Interviewer: Which surface does the binder cover? The target is a DUF600 family protein from Rhizobiaceae, possibly one domain of it.

Target sequence: MSDNSDFMQAIAEGVARYLNAEPIGWEEFSVVVEIDDQGYVSGTYGYAYTTTGDPSAFAPDIDDIEDAVHAYWESLRPANDKGFIKMLFQANRHTGKVNADFEYDNSARWAVTPANIDDIISLLRPNLKSISSINDHGAELLGEYAVPNVRKGPEGDLDR

Starting minibinder: MRRRRTVVVFRIRPPADTPIIDIEIIRVEDDDGDVEVEVDVEVEQRPPRPRRPRPRYRNYRREFVFELPGFTVIILVQVLRDGTVRVTVRIRPQ

Designer: It covers an exposed strand edge, neighbouring hydrophobic side chains and an acidic patch. The binder's first strand pairs with the target around Thr44, while loop arginines reach towards the target's Asp61, Asp63 and Glu66. All structures and binding effects here are computed predictions, not experimental measurements.

Interviewer: What does Arg11Trp do in the binder's first strand?

Designer: It is predicted to weaken binding greatly. Arg11 pairs its backbone with the target's Thr44, hydrogen-bonds to Tyr18 and the Ala59 backbone, and rests against Ile62. Tryptophan yields no reliable placement of the binder, perhaps because its rigid rings cannot fit there.

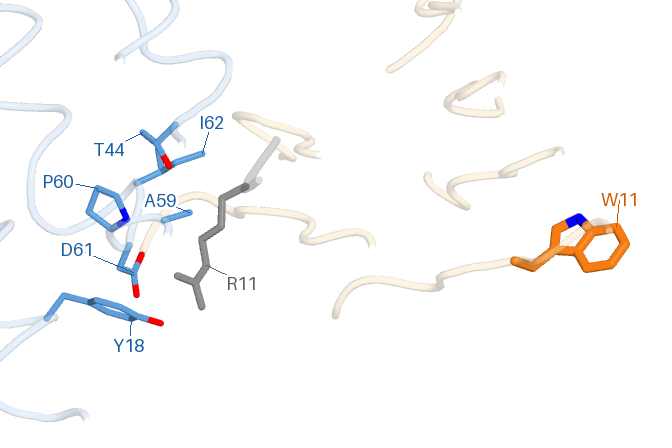
Arg11Trp overlaid on the earlier pose near Tyr18, Thr44 and Ile62, with the old side chain gray, the new orange and target residues blue. The close-ups each come from a single predicted structure, whose polar contacts are dashed; the discussion ignores those that don't recur across predictions.

Interviewer: And Arg11Glu?

Designer: This is also predicted to be very damaging, with no trustworthy pose. Glutamate would replace a hydrogen-bond donor with a negative charge near the target's Asp61, which may be repulsive.

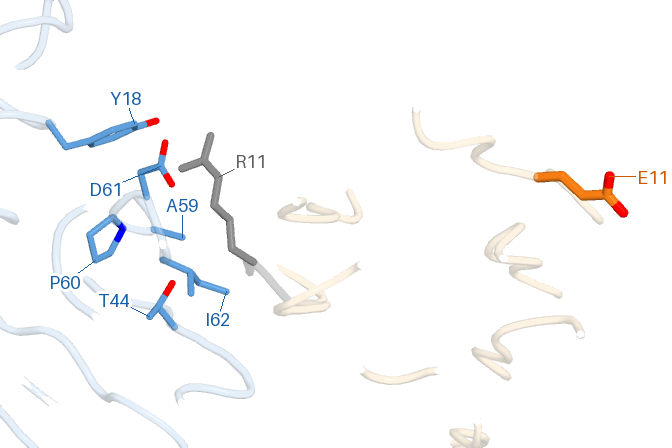
Arg11Glu overlaid on the earlier pose near target Tyr18, Asp61 and Ile62.

Interviewer: How about Arg49Lys, in a binder loop?

Designer: It is predicted to be tolerated, without a gain, so Arg49 stays. Arginine forms salt bridges with the target's Asp63, Glu66 and Asp67. Lysine keeps those to Glu66 and Asp67, suggesting that either positive side chain serves.

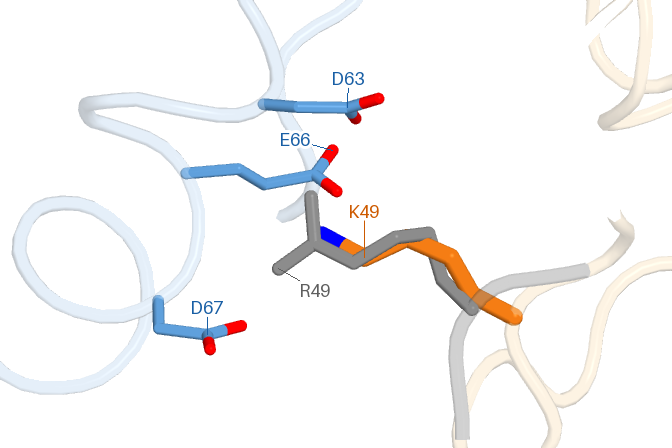
Arg49Lys with target Asp63, Glu66 and Asp67.

Interviewer: What happens with Arg11Gln?

Designer: This variant is predicted to bind more tightly and becomes the current lead. Glutamine gives up the target's Tyr18 and Ala59, but keeps the Thr44 pairing and Ile62 packing, and adds a hydrogen bond to the Ile62 backbone. A slim, neutral amide seems to suit this spot.

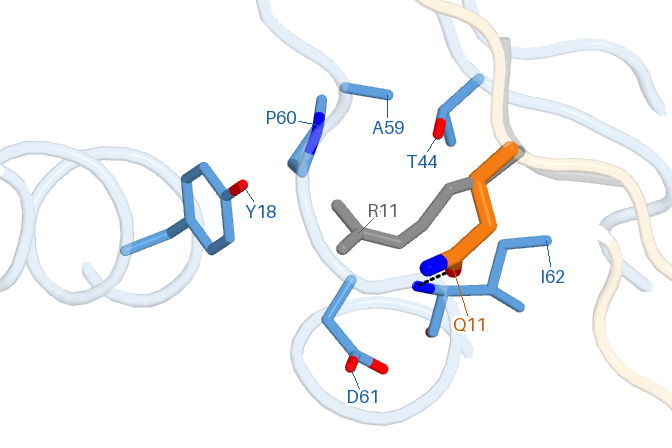
Arg11Gln with target Tyr18, Thr44, Ala59 and Ile62.

Interviewer: And Val9Ala, on the same strand?

Designer: Binding is predicted to stay about level, so the mutation is not kept. Valine lies against the target's Ala57, Phe58 and Ala59. The smaller alanine still reaches Ala57 and Phe58, and binder Arg51 picks up a contact with target Asp67.

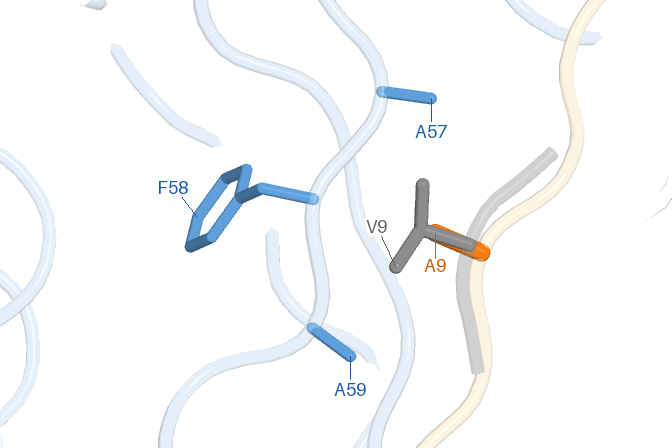
Val9Ala with target Ala57, Phe58 and Ala59.

Interviewer: What about Arg46Tyr, in a loop?

Designer: It is predicted to diminish binding sharply. Arg46 bridges to the target's Asp61 and Asp63, whereas uncharged tyrosine finds no lasting partner. Binder Val8 also loses target Ile117, and gains at binder Gln11 and Arg13 do not appear to compensate.

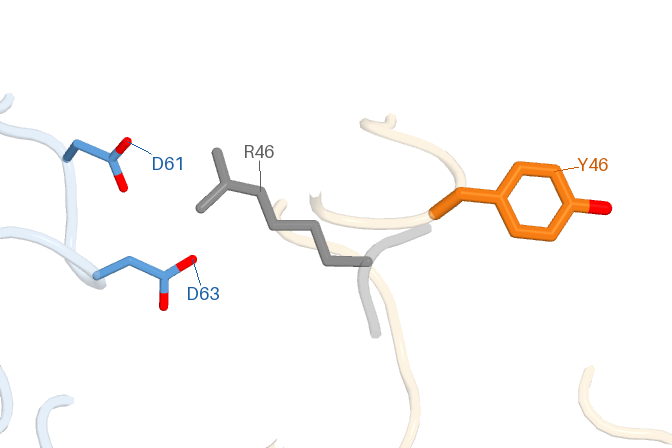
Arg46Tyr with target Asp61 and Asp63.

Interviewer: Does Asp40Asn, in the binder's third strand, change anything?

Designer: It is predicted to leave binding much the same and is set aside. Neither residue holds a contact with the target, which may explain why removing the charge matters little, although binder Arg13 now touches target Ile62.

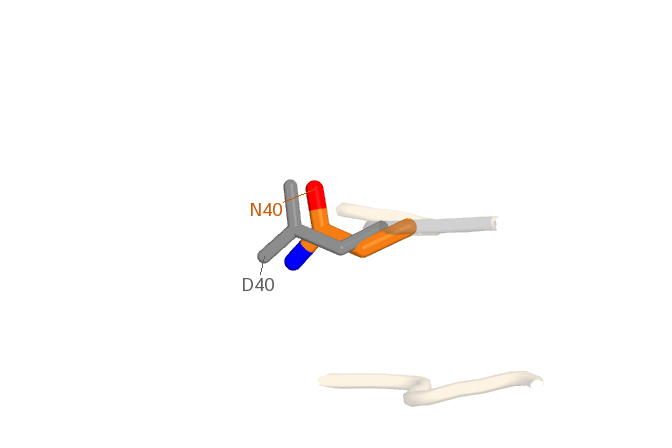
Asp40Asn, with no target residue near enough to draw.

Interviewer: And Phe10Met, in the first strand?

Designer: That is predicted to be tolerated, but the current lead stands. Phenylalanine touches the target's Tyr45 and Val112, and methionine keeps only Tyr45. Binder Val8 loses Val112 and Ile117, while binder Glu67 and Pro69 gain Thr113 and Ile117, possibly an even trade.

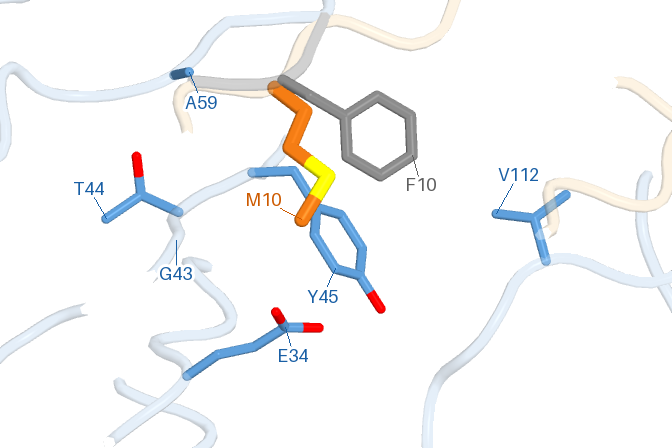
Phe10Met with target Glu34, Tyr45 and Val112.

Interviewer: How does Arg46Asn fare?

Designer: It is predicted to bind more weakly and is dropped. The salt bridges to the target's Asp61 and Asp63 disappear, and binder Arg49 loses its own, though binder Arg13 and Arg54 reach target Glu66. Together with tyrosine, this suggests that position 46 needs positive charge.

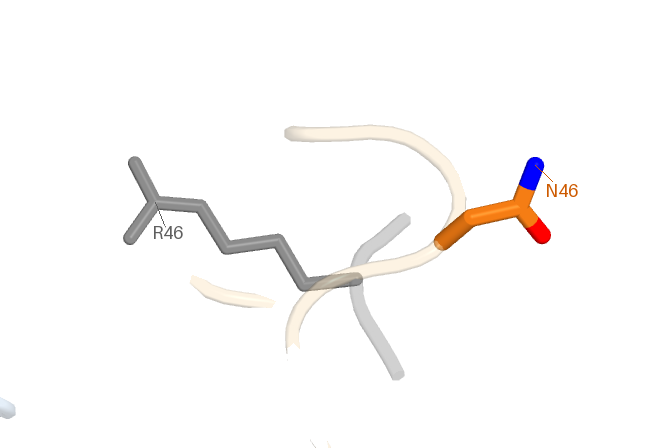
Arg46Asn, with the old binder overlaid on the new pose and no target residue near enough to draw.

Interviewer: What of Val7Thr, in the first strand?

Designer: It is predicted to weaken binding severely. Val7 makes a backbone hydrogen bond to the target's Tyr47 and sits against Ala57. Threonine is similar in shape, yet gives no dependable pose. Its hydroxyl may be costly to bury against a nonpolar neighbour.

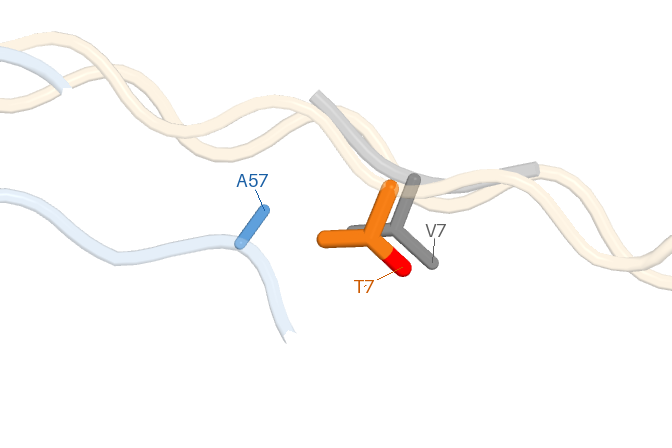
Val7Thr with target Ala57.

Interviewer: And Gln11Phe?

Designer: The mutation is predicted to be highly damaging. Glutamine's bonds to the target's Thr44 and Ile62 give way to an uncertain placement. As with tryptophan, the likely trouble is a bulky ring where a flexible hydrogen-bond donor fits.

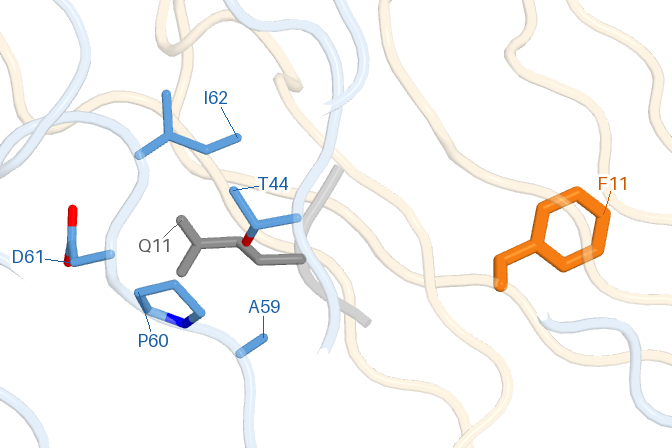
Gln11Phe overlaid on the earlier pose near target Thr44, Ala59 and Ile62.

Interviewer: What does Ala16Pro do, in the loop after that strand?

Designer: It is predicted to strengthen binding, and joins Gln11 in the current lead. Neither residue makes steady contact with the target, but binder Phe66 now meets target Val112, and binder Leu68 meets Ile117. Proline may stiffen the loop, though the contacts do not establish how it acts.

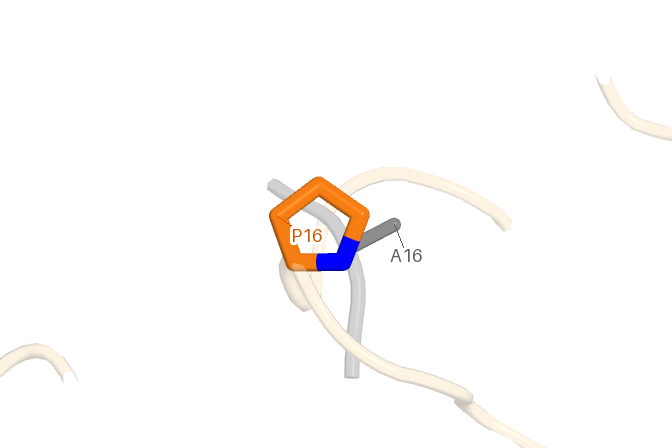
Ala16Pro, with no target residue near enough to draw.

Interviewer: How about Phe66Tyr, in the binder's fourth strand?

Designer: This variant is predicted to bind far more weakly. Phenylalanine rests on the target's Val112, while tyrosine leaves the pose unresolved. The added hydroxyl may be too polar or too large for that hydrophobic patch.

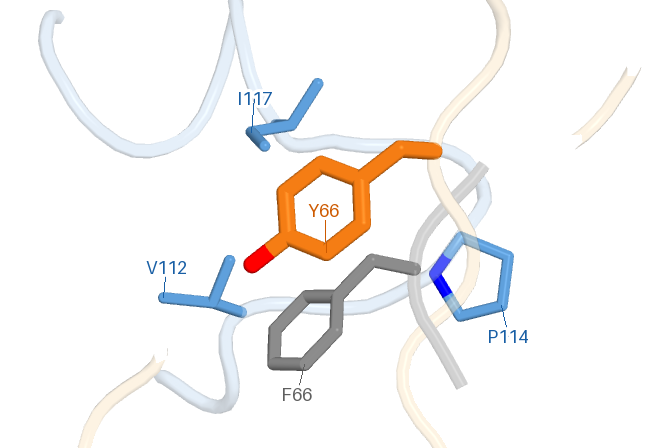
Phe66Tyr overlaid on the earlier pose near target Val112, Pro114 and Ile117.

Interviewer: And the loop mutation Arg52Trp?

Designer: It is predicted to diminish binding, so Arg52 stays. Tryptophan keeps the packing on the target's Tyr40 and adds Glu66, but forfeits the salt bridge to Asp36. Binder Phe66 and Leu68 also lose their contacts, so the cost may extend beyond charge.

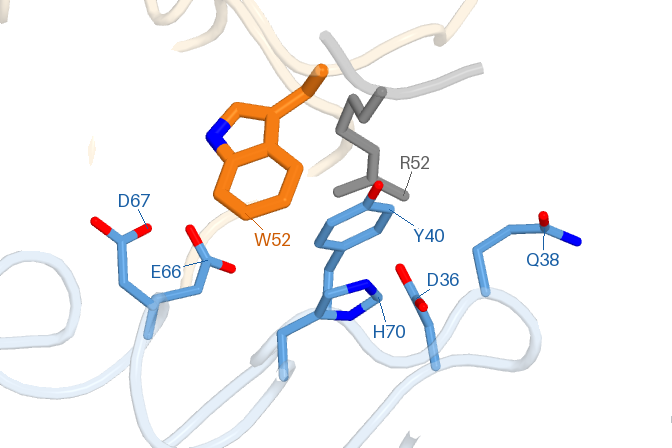
Arg52Trp with target Asp36, Tyr40 and Glu66.

Interviewer: What happens with Phe10Ile?

Designer: It is predicted to weaken binding and is not retained. Both residues touch the target's Tyr45, so the contacts do not explain the decline. Isoleucine's branch close to the backbone might fit poorly.

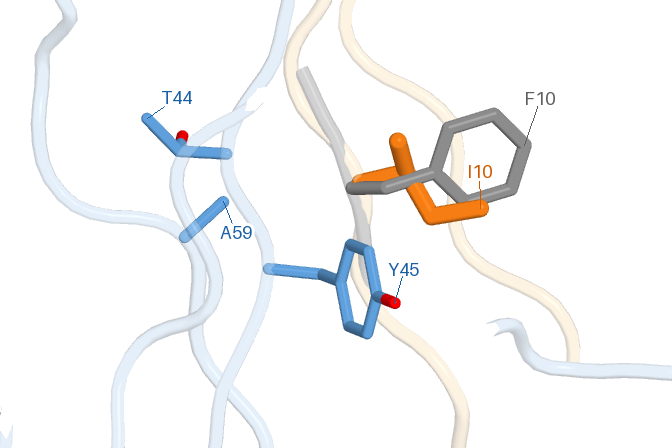
Phe10Ile with target Thr44, Tyr45 and Ala59.

Interviewer: And Phe10Arg?

Designer: That is predicted to be roughly neutral, so Phe10 remains. Arginine still lies against Tyr45, although binder Val7, Arg52 and Arg62 lose their bonds to target Tyr47, Asp36 and Glu34, respectively. Like methionine, it may substitute for the ring by being long and flexible.

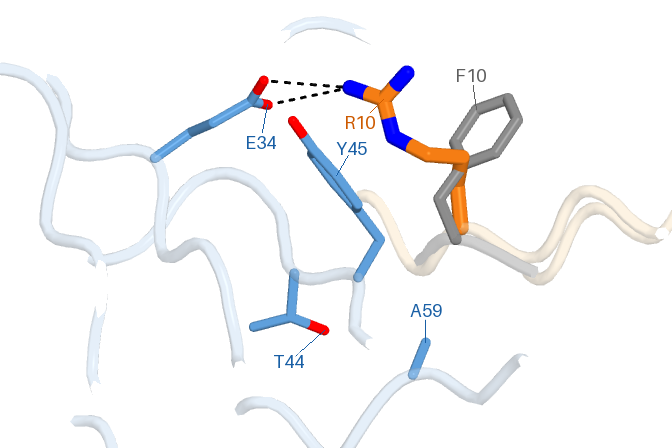
Phe10Arg with target Glu34, Thr44 and Tyr45.

Interviewer: What about Phe66Leu?

Designer: This variant is predicted to bind more weakly and is left behind. Where phenylalanine packs against the target's Val112, leucine only grazes Val112 and Ile117. It is nonpolar but probably too short.

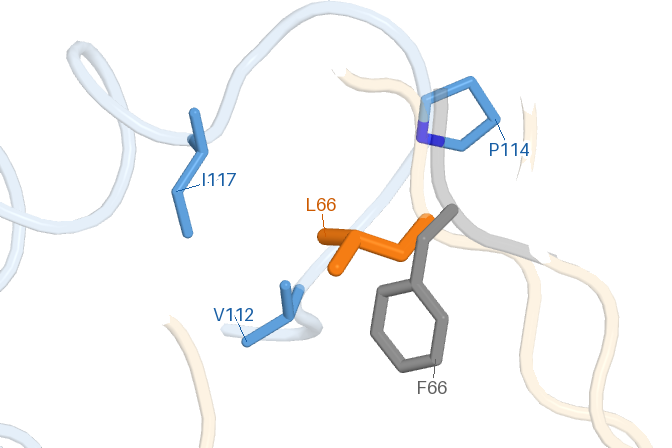
Phe66Leu with target Val112, Pro114 and Ile117.

Interviewer: And Val9Ala again, now with Pro16 present?

Designer: Here it is predicted to boost binding, and it enters the current lead. Alanine again keeps the target's Ala57 and Phe58 and gives up Ala59, but now binder Thr6 packs against Ala57 and pairs with its backbone. The smaller side chain may let the strands settle closer, a benefit that seems to depend on Pro16.

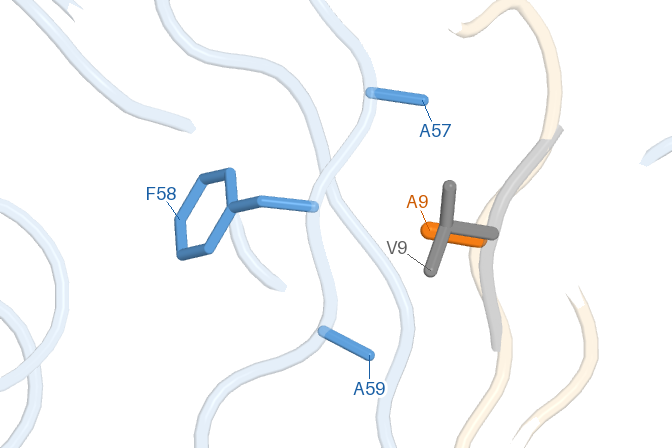
Val9Ala with target Ala57, Phe58 and Ala59.

Interviewer: Which design is best overall?

Designer: The one combining Val9Ala, Arg11Gln and Ala16Pro. It is predicted to bind much more tightly than the start, with a confidently modelled interface.

Final sequence: MRRRRTVVAFQIRPPPDTPIIDIEIIRVEDDDGDVEVEVDVEVEQRPPRPRRPRPRYRNYRREFVFELPGFTVIILVQVLRDGTVRVTVRIRPQ

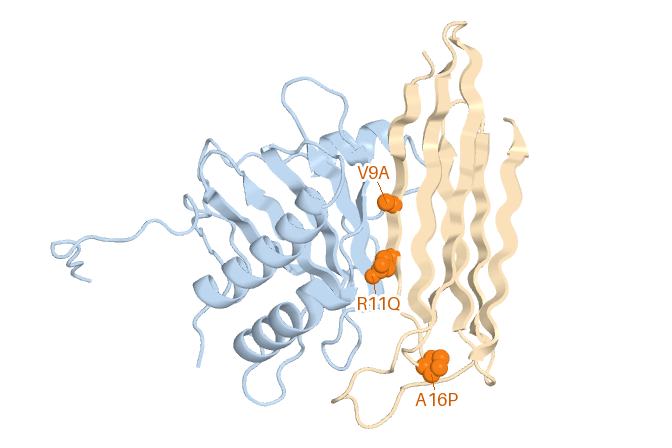
The final complex, with the target pale blue, the binder pale orange and side chains that differ from the start as orange spheres.

Interviewer: What does this target want from a binder?

Designer: The predictions favor a first strand whose backbone bonds to the target's Thr44, Tyr47 and Ala57. On the binder, they favor nonpolar valine at 7, alanine at 9 when proline occupies 16, and glutamine at 11. Position 10 accepts phenylalanine, methionine or arginine against target Tyr45, while position 66 prefers phenylalanine against Val112.

The acidic surface favors binder Arg46 opposite Asp61 and Asp63, arginine or lysine at 49 near Glu66, and Arg52 opposite Asp36. The predictions argue against aromatic rings or negative charge at 11, added hydroxyls at 7 or 66, isoleucine at 10, leucine at 66, and losing the positive charge at 46 or 52.